Q: The target is the archaeal prefoldin subunit beta: MNMSEETKNSLREFQEYQQQLRMILTQKTQLEMRLAETKKALEEISQHNPSEVYKIVGQIMLKTDSEKAKKGLDDEAEMIDVRLKSLKKQESSINDKLKSIQEKLEGSFKPPEQGGAQ

The starting nanobody, numbered sequentially along its chain, is: EVQLQASGGGLVQAGGSLRLSCAASGSVSGILWWAWYRQSPGKERELVAKSSPGRTEYADSVKGRFTISNDAAKNTVDLQMNSLKPEDTAVYYCNAVVIYRVRGDIGAQDVWGQGTQVTVSS

In silico complex, binder last:
């Protein structure tokens, strides 16, 4: 396929946004896992009503009361929700850009009409 | 040197389901879009489903029964085929327009997988 420099620039732009999308999706997955862990901890505290729990901070386990732990977990869950909403907006914005670039390229890369071509 | 590997075909009774999968391997730097085509004996190859950013497209004959989906992180595309009919019997081909880079240059290549037979018995 012979390509103009304008087409090559569009391909570079598409590739860069697609890379950004992968990074956003990775962050989203990590935060969703963390939110699930946070909600499970809140559920366990609610079910068992412990007087004390242990909080993991890096390599250290810190003893804390259940009420303090619950508040910290509630705050963390809320913060994760806000971050997930932001990532969803970024994802939507990048998908819009990818769609726009692909539409610009439309017609330049049609599948072969003959079928079975290499 | 990009290759597409399709799998998941076979024989199924009418009303049944199959899931086709296709993976891109090699020097893949990006994928502009994926497509599934099919070809029955004596007929021309026809588009079944196409997946582009923000857009999916289906042949009228498969709307509501087939679903195309892709995984950008894995460079794969799937075609979920439900409520299969004898008329869906064909060789199914995955297709992609793939971005590649060579020595600081960039290009795109229209790539086809080898077909996989889907046979729907009455």
């Amino acid at each position: 396929m012979n390509m103009s420099e304008e087409t090559k620039n569009s391909l570079r732009e598409f590739q860069e946004y697609q890379q950004q999308l992968r990074m956003i999706l990775t962050q989203k997955t990590q935060l969703e896992m963390r939110l699930a862990e946070t909600k499970k901890a809140l559920e366990e505290i609610s079910q068992h009503n412990p007087s004390e729990v242990y909080k993991i901070v890096g390599q250290i386990m810190l003893k804390t009361d259940s009420e303090k732990a619950k508040k910290g977990l509630d705050d963390e869950a809320e913060m994760i929700d806000v971050r997930l909403k932001s990532l969803k907006k970024q994802e939507s914005s990048i998908n819009d850009k990818l769609k726009s670039i692909q539409e610009k390229l439309e017609g330049s890369f049609k599948p072969p009409e003959q079928g079975g071509a290499q | 040197e990009v290759q597409l590997q399709a799998s998941g075909g076979g024989l199924v009774q009418a009303g049944g389901s199959l899931r086709l999968s296709c993976a891109a391997s090699g020097s893949v730097s990006g994928i502009l879009w994926w497509a599934w085509y099919r070809q029955s004996p004596g007929k021309e190859r026809e588009l079944v489903a196409k997946s582009s950013p923000g857009r999916t497209e289906y042949a009228d004959s498969v709307k509501g029964r087939f679903t195309i989906s892709n995984d950008a992180a894995k460079n794969t595309v799937d075609l979920q085929m439900n409520s299969l009919k004898p008329e869906d019997t064909a060789v199914y081909y995955c297709n992609a327009v793939v971005i590649y880079r060579v020595r600081g240059d960039i290009g795109a290549q229209d790539v086809w997988g080898q077909g996989t037979q889907v046979t729907v018995s009455s």

All structures and binding outcomes here are computational predictions, not measurements.

What does S29G/L32I/R55Y/N95L do to the binder?

A: In CDR1, the S29 backbone hydrogen-bonds to target Q15, and L32 rests against target L11, F14, L105 and F109. CDR2's R55 bonds with target Q102 and E103, while CDR3's N95 has no stable contact. Computed binding holds level, so the start remains the running best. G29 keeps the backbone bond, I32 loses F14, Y55 loses both partners, and L95 reaches target P112. Gains may offset losses.

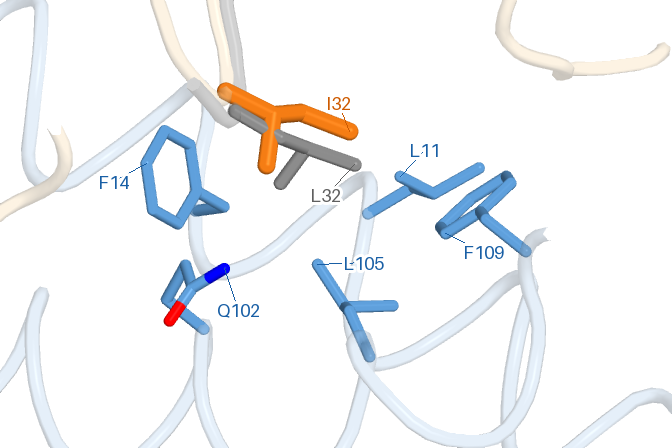
L32I beside target L11, F14, L105 and F109, with the old side chain gray, the new one orange and target residues blue. The close-ups each come from a single predicted structure, whose polar contacts are dashed; the text follows the consensus of the predictions, so the two can differ.

Q: What about R55H/I106D?

A: Binder R55 forms a salt bridge with target E103, and CDR3's I106 lies against target K8, L11 and R12. The variant is predicted to bind far more weakly, with no reliable pose. Aspartate probably suits that leucine and the neighboring hydrocarbon stems poorly, though either swap could contribute.

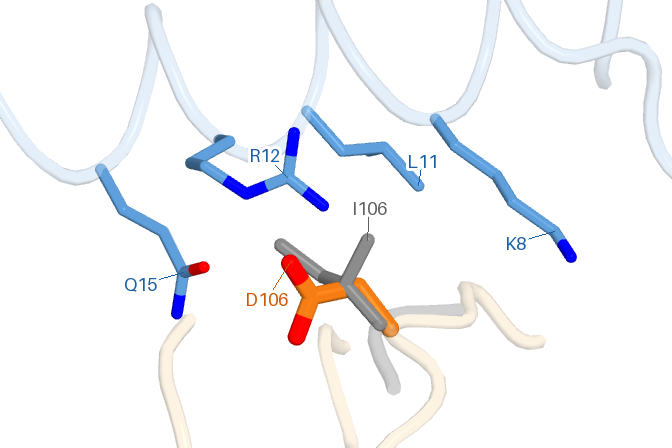
I106D with target K8, L11 and R12.

Q: How does S52G/D110F fare?

A: CDR2's S52 touches target Q102, and CDR3's D110 grazes target K110, P111 and P112. Predicted binding is about the same, and neither swap is kept. G52 nearly loses Q102, while F110 settles against target F109 through P112, with no evident net benefit.

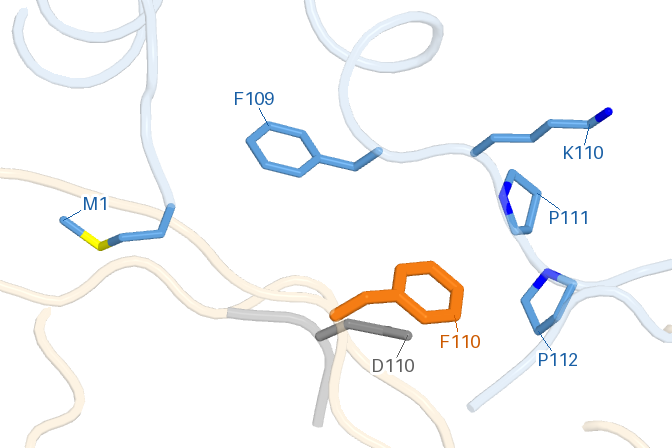
D110F beside target F109, K110, P111 and P112.

Q: And S29L/L32F, both in CDR1?

A: Binder S29 bonds to target Q15, and L32 occupies the hydrophobic patch around target F14. Computed binding hardly moves, so the start stays. L29 leans on Q15 and makes a backbone hydrogen bond to target R22. F32 keeps the patch and adds target Q102, suggesting there is room for a ring.

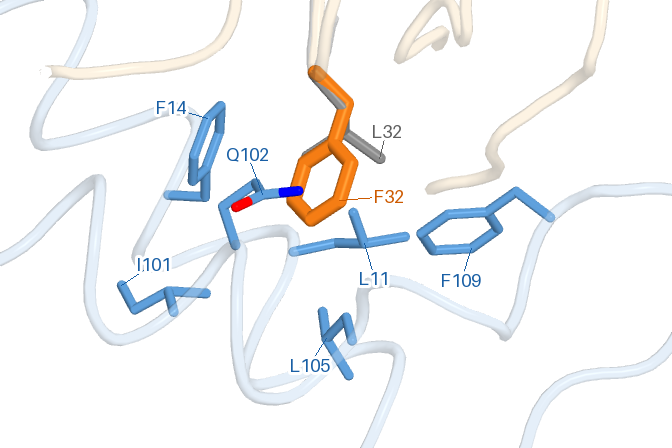
L32F among target L11, F14, Q102, L105 and F109.

Q: What happens with I31L/I106L?

A: CDR1's I31 hydrogen-bonds through its backbone to target Q18, and binder I106 covers target K8, L11 and R12. Computed binding goes down, and no dependable pose emerges. Leucine only moves a branch of the side chain, so shape may matter at one or both positions.

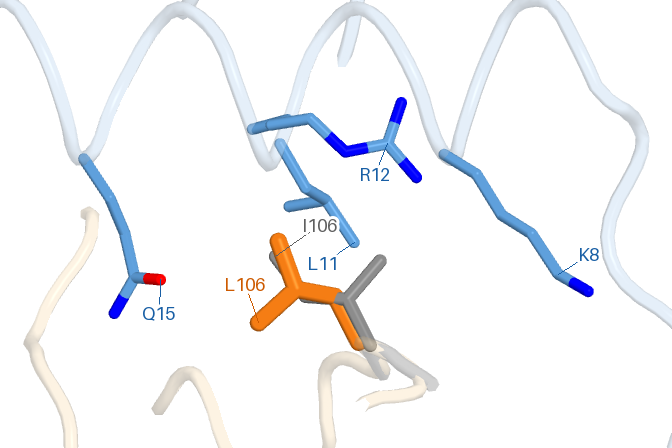
I106L near target K8, L11 and R12.

Q: What does L32V/D105N do?

A: Binder L32 sits in the hydrophobic patch, and CDR3's D105 pairs with target K8. Predicted binding is essentially unchanged, and the swaps are dropped. V32 touches target F14, Q102 and L105, while N105 has no lasting partner. The salt bridge to K8 therefore looks dispensable here.

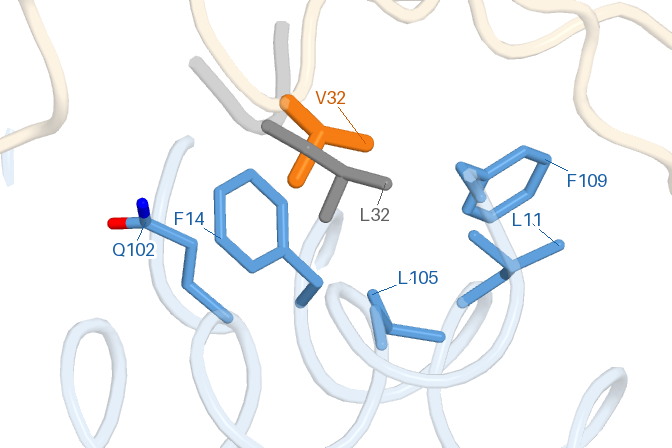
L32V with target F14, Q102 and L105.

Q: And G30H/A108I?

A: CDR1's G30 brushes target Q18, and CDR3's A108 meets target L11 and F109. Computed binding falls sharply. There is no trustworthy pose to explain why, but both swaps enlarge small residues, so crowding is plausible.

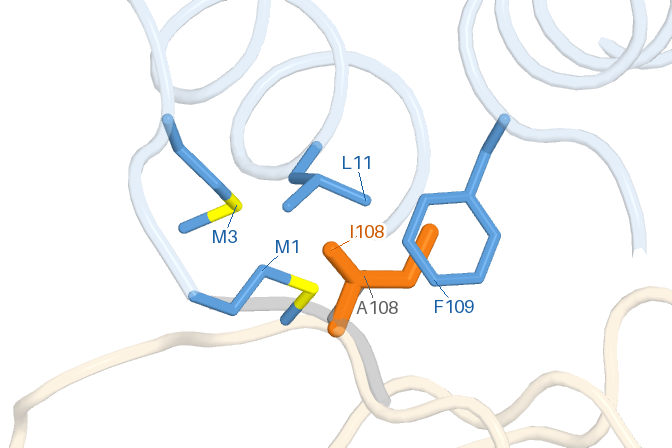
A108I beside target M3, L11 and F109.

Q: How about W33P/P53F/I106Q/A108Y?

A: CDR1's W33 touches target Q102 and F109, and CDR2's P53 nestles among target F14, L98, K99 and Q102. Binder I106 and A108 share target L11. This variant is predicted to bind much more weakly and cannot be placed reliably. Several packing residues change shape or polarity together, so none can be singled out.

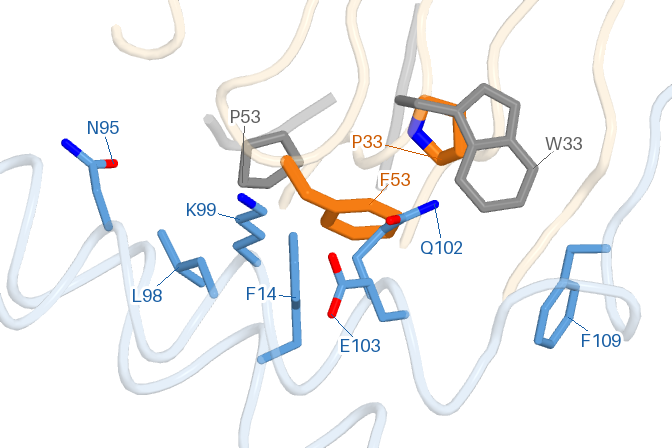
P53F and W33P near target F14, L98, Q102 and F109, with the variant laid onto the earlier design's pose.

Q: What comes of S52Y/R55H/V97S/D110L?

A: Binder S52 and R55 contact target Q102, CDR3's V97 touches target F109, and binder D110 skims the loop beyond it. Computed binding stays level, leaving the start in place. Y52 keeps Q102, S97 only grazes F109, and H55 and L110 hold no stable contact. Binder W33 gains contacts along target F109 to P111, which may compensate.

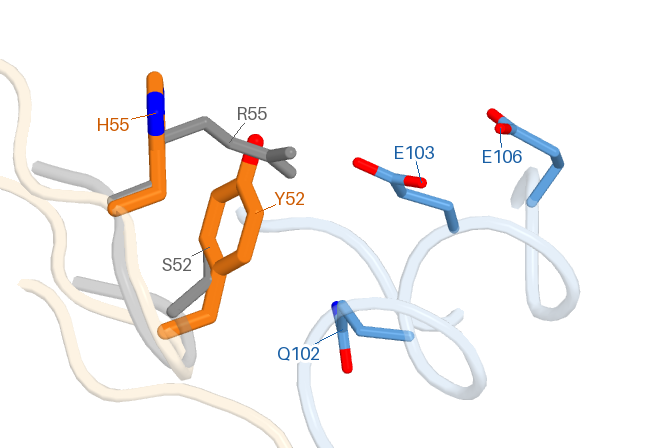
S52Y and R55H with target Q102, E103 and E106.

Q: And S52R/G107E?

A: Binder S52 rests on target Q102, and CDR3's G107 brushes target M3 and L11. The variant is predicted to bind more tightly and becomes the running best. R52 keeps Q102 and forms a salt bridge with target E106, while binder D105 gains one with target R12. E107 only grazes M3, so arginine's reach and charge are the likelier cause, though neither swap is tested alone.

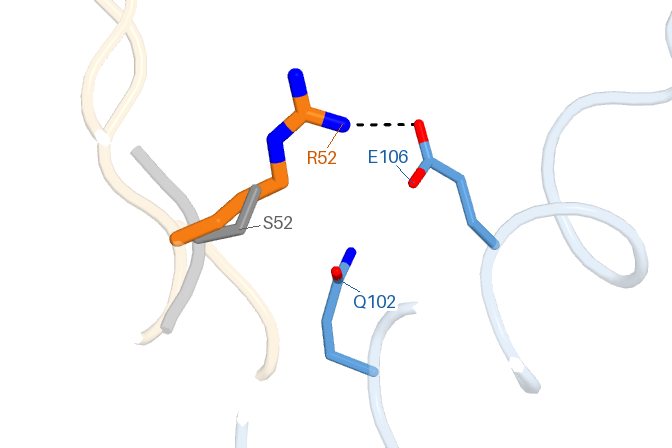
S52R beside target Q102 and E106.

Q: On that background, what does K50V/E57Y do?

A: Neither CDR2 residue has a stable target contact beforehand. Computed binding goes up, and both swaps join the running best. V50 meets target P112, and Y57 lies against target E113. Binder W33 and framework L47 also gain P112, and R52 gains target P111. Replacing two charged side chains may give this proline-rich loop a more hydrophobic surface to settle on.

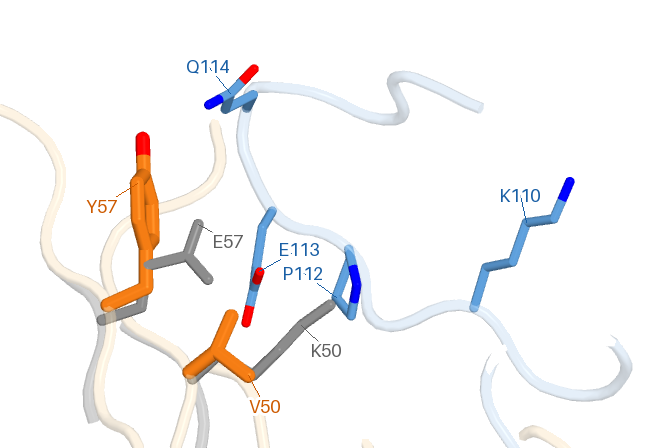
K50V and E57Y with target K110, P112, E113 and Q114.

Q: What about R55H/I99F?

A: Binder R55 now pairs with target E106, and CDR3's I99 sits against target L11 and F14. Predicted binding weakens. The pose changes, with F99 on target T26, T29, Q30 and M33 and H55 lacking a partner. The ring may fit the original site poorly, though losing the salt bridge could also matter.

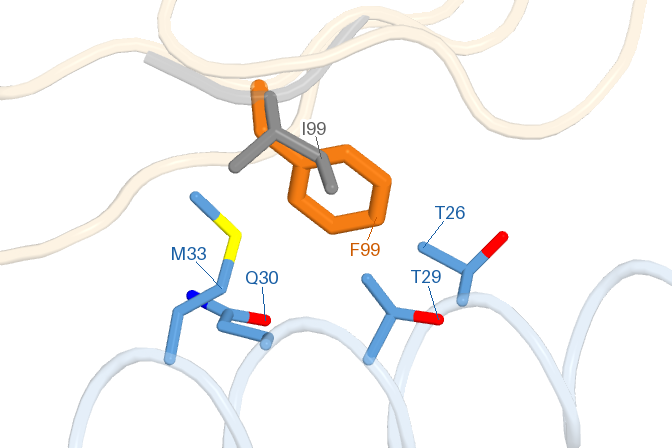
I99F near target T26, T29, Q30 and M33, with the old binder laid onto the new pose.

Q: How does I31V/V97A/I99Y/I106G fare?

A: Binder I31 bonds to target Q18, V97 touches target F109, and I99 and I106 flank target L11. Computed binding drops steeply, and no reliable pose remains. Trimming two CDR3 side chains while enlarging another probably disrupts their shared hydrophobic face.

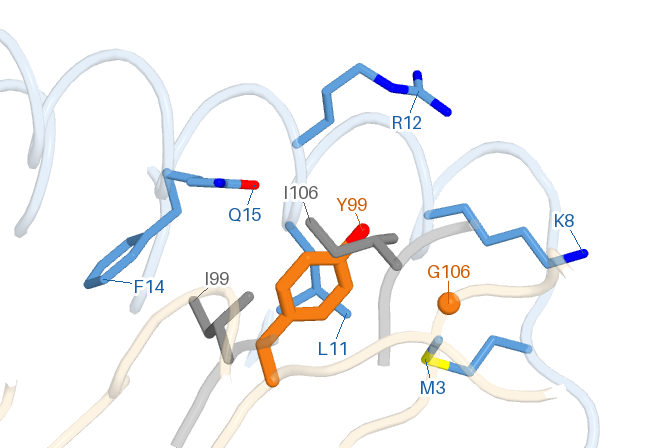
I99Y and I106G with target K8, L11, R12 and F14.

Q: And L32G/I106M?

A: Binder L32 contacts target L11, F14 and F109, while I106 covers target K8, L11 and R12. The variant is predicted to bind far more weakly. G32 scarcely reaches the target, and M106 trades K8 for target Q15. Glycine likely leaves a gap in the hydrophobic patch, and methionine may add to the cost.

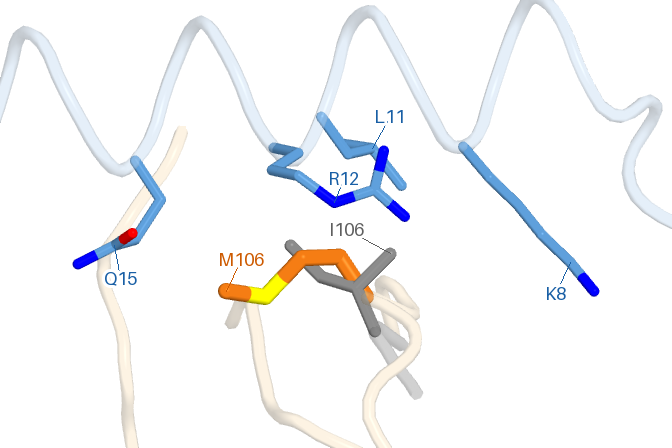
I106M beside target K8, L11, R12 and Q15.

Q: What about L32F/I106W, at the same positions?

A: Both original binder residues touch target L11. Computed binding again goes far down. F32 meets target F14, Q102, L105 and F109, and W106 meets target R12 and Q15, so neither holds L11. Since F32 is tolerated in an earlier variant, the bulky tryptophan is the stronger suspect, although the background differs.

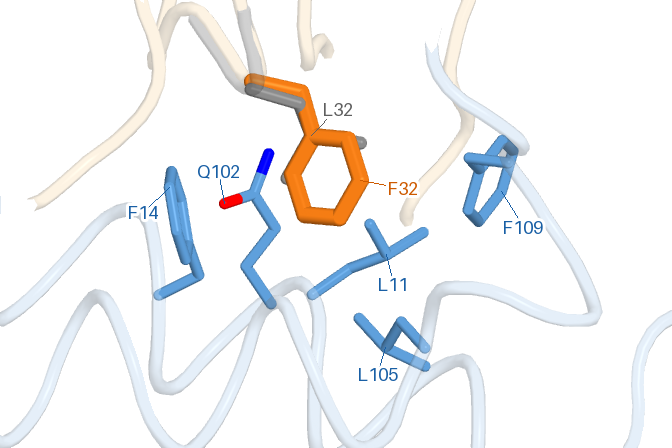
L32F with target L11, F14, Q102, L105 and F109.

Q: What does P53N/Y57N do?

A: Binder P53 fits among target F14, L98, K99 and Q102, and Y57 rests on target E113. Weaker binding is predicted. N53 retains only L98, N57 loses its contact, and binder R52 loses a salt bridge to E113. Small polar amides seem unable to replace the packing surfaces of these rings.

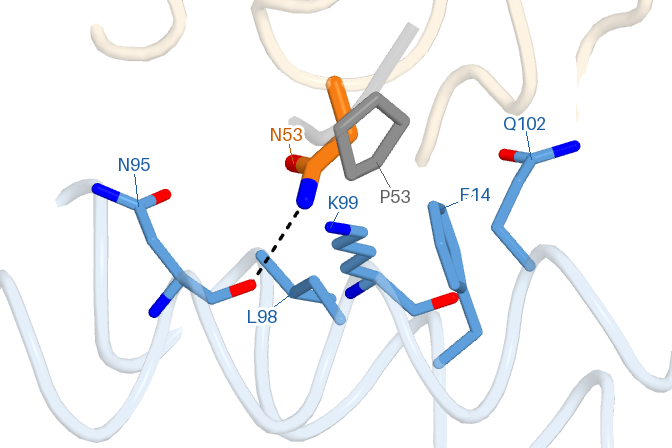
P53N among target F14, L98, K99 and Q102.

Q: And W33N/I106V?

A: Binder W33 now spans target F109 through P112, and I106 still covers target K8, L11 and R12. Computed binding goes down by a wide margin. V106 keeps those partners, but N33 makes only glancing contacts, and binder V50 and R52 lose the target's prolines. That points to tryptophan as a likely support for the loop.

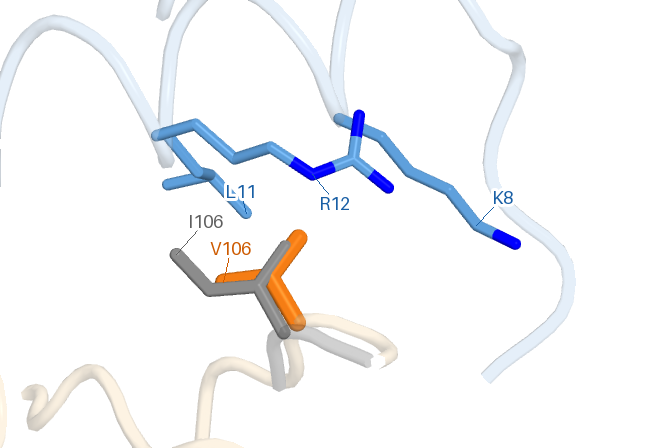
I106V beside target K8, L11 and R12.

Q: How about S29N/Y100V/R101E/R103G?

A: Binder S29 contacts target Q15 and R22. In CDR3, R101 sits near the similarly charged target R12, while Y100 and R103 have no stable contact. The variant is predicted to bind more tightly and becomes the running best. N29 hydrogen-bonds to Q15, the other new residues have no steady partners, and binder D105 loses its bridge to R12. Relief of charge repulsion and the new bond may both help, but their effects cannot be separated.

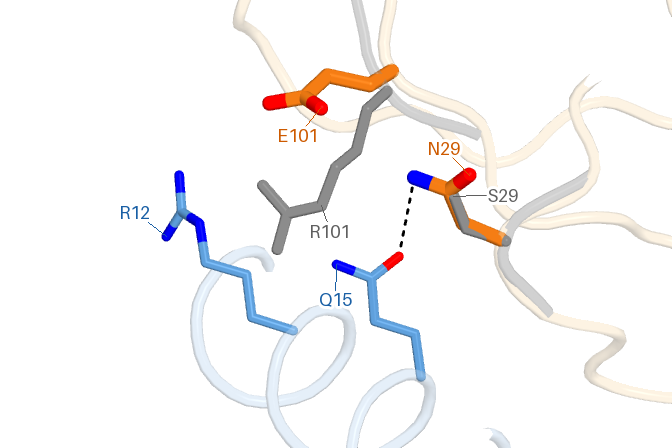
S29N and R101E with target R12 and Q15.

Q: Which design is best overall?

A: The one carrying S29N/K50V/S52R/E57Y/Y100V/R101E/R103G/G107E is predicted to bind far more tightly than the start, with moderate confidence in its modelled interface: EVQLQASGGGLVQAGGSLRLSCAASGSVNGILWWAWYRQSPGKERELVAVSRPGRTYYADSVKGRFTISNDAAKNTVDLQMNSLKPEDTAVYYCNAVVIVEVGGDIEAQDVWGQGTQVTVSS

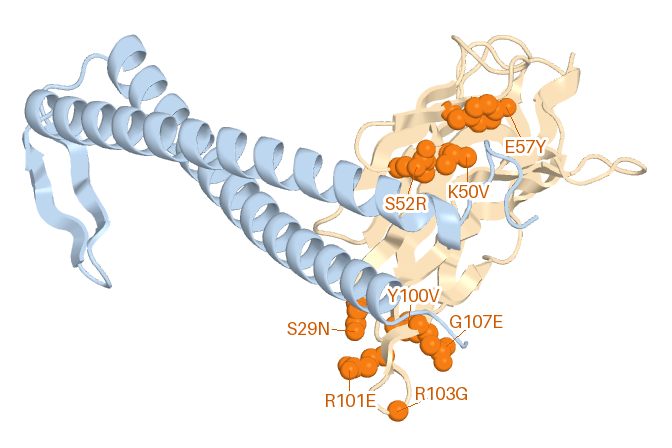
The final complex, with the target pale blue, the binder pale orange and side chains that differ from the start as orange spheres.

Q: What does this target want from a binder?

A: The predictions favor a closely fitted hydrophobic face against target L11, F14 and F109, supplied by binder L32, P53, I99, I106 and a small A108. Position 32 appears to accept several hydrophobic side chains. Isoleucine is the safest choice at 106, since every variant replacing it is predicted to bind more weakly, though always alongside other swaps.

They also favor tryptophan at binder 33, valine at 50 and tyrosine at 57 along the target's F109 to E113 loop. Arginines at binder 52 and 55 complement acidic target E103, E106 and E113, although 55 looks replaceable in the starting design. Asparagine at binder 29 offers target Q15 a hydrogen bond.

The predictions argue against stripping the side chain from binder 32 or 33, adding bulk at 99 or 108, replacing the proline at 53, and placing positive charge beside target R12.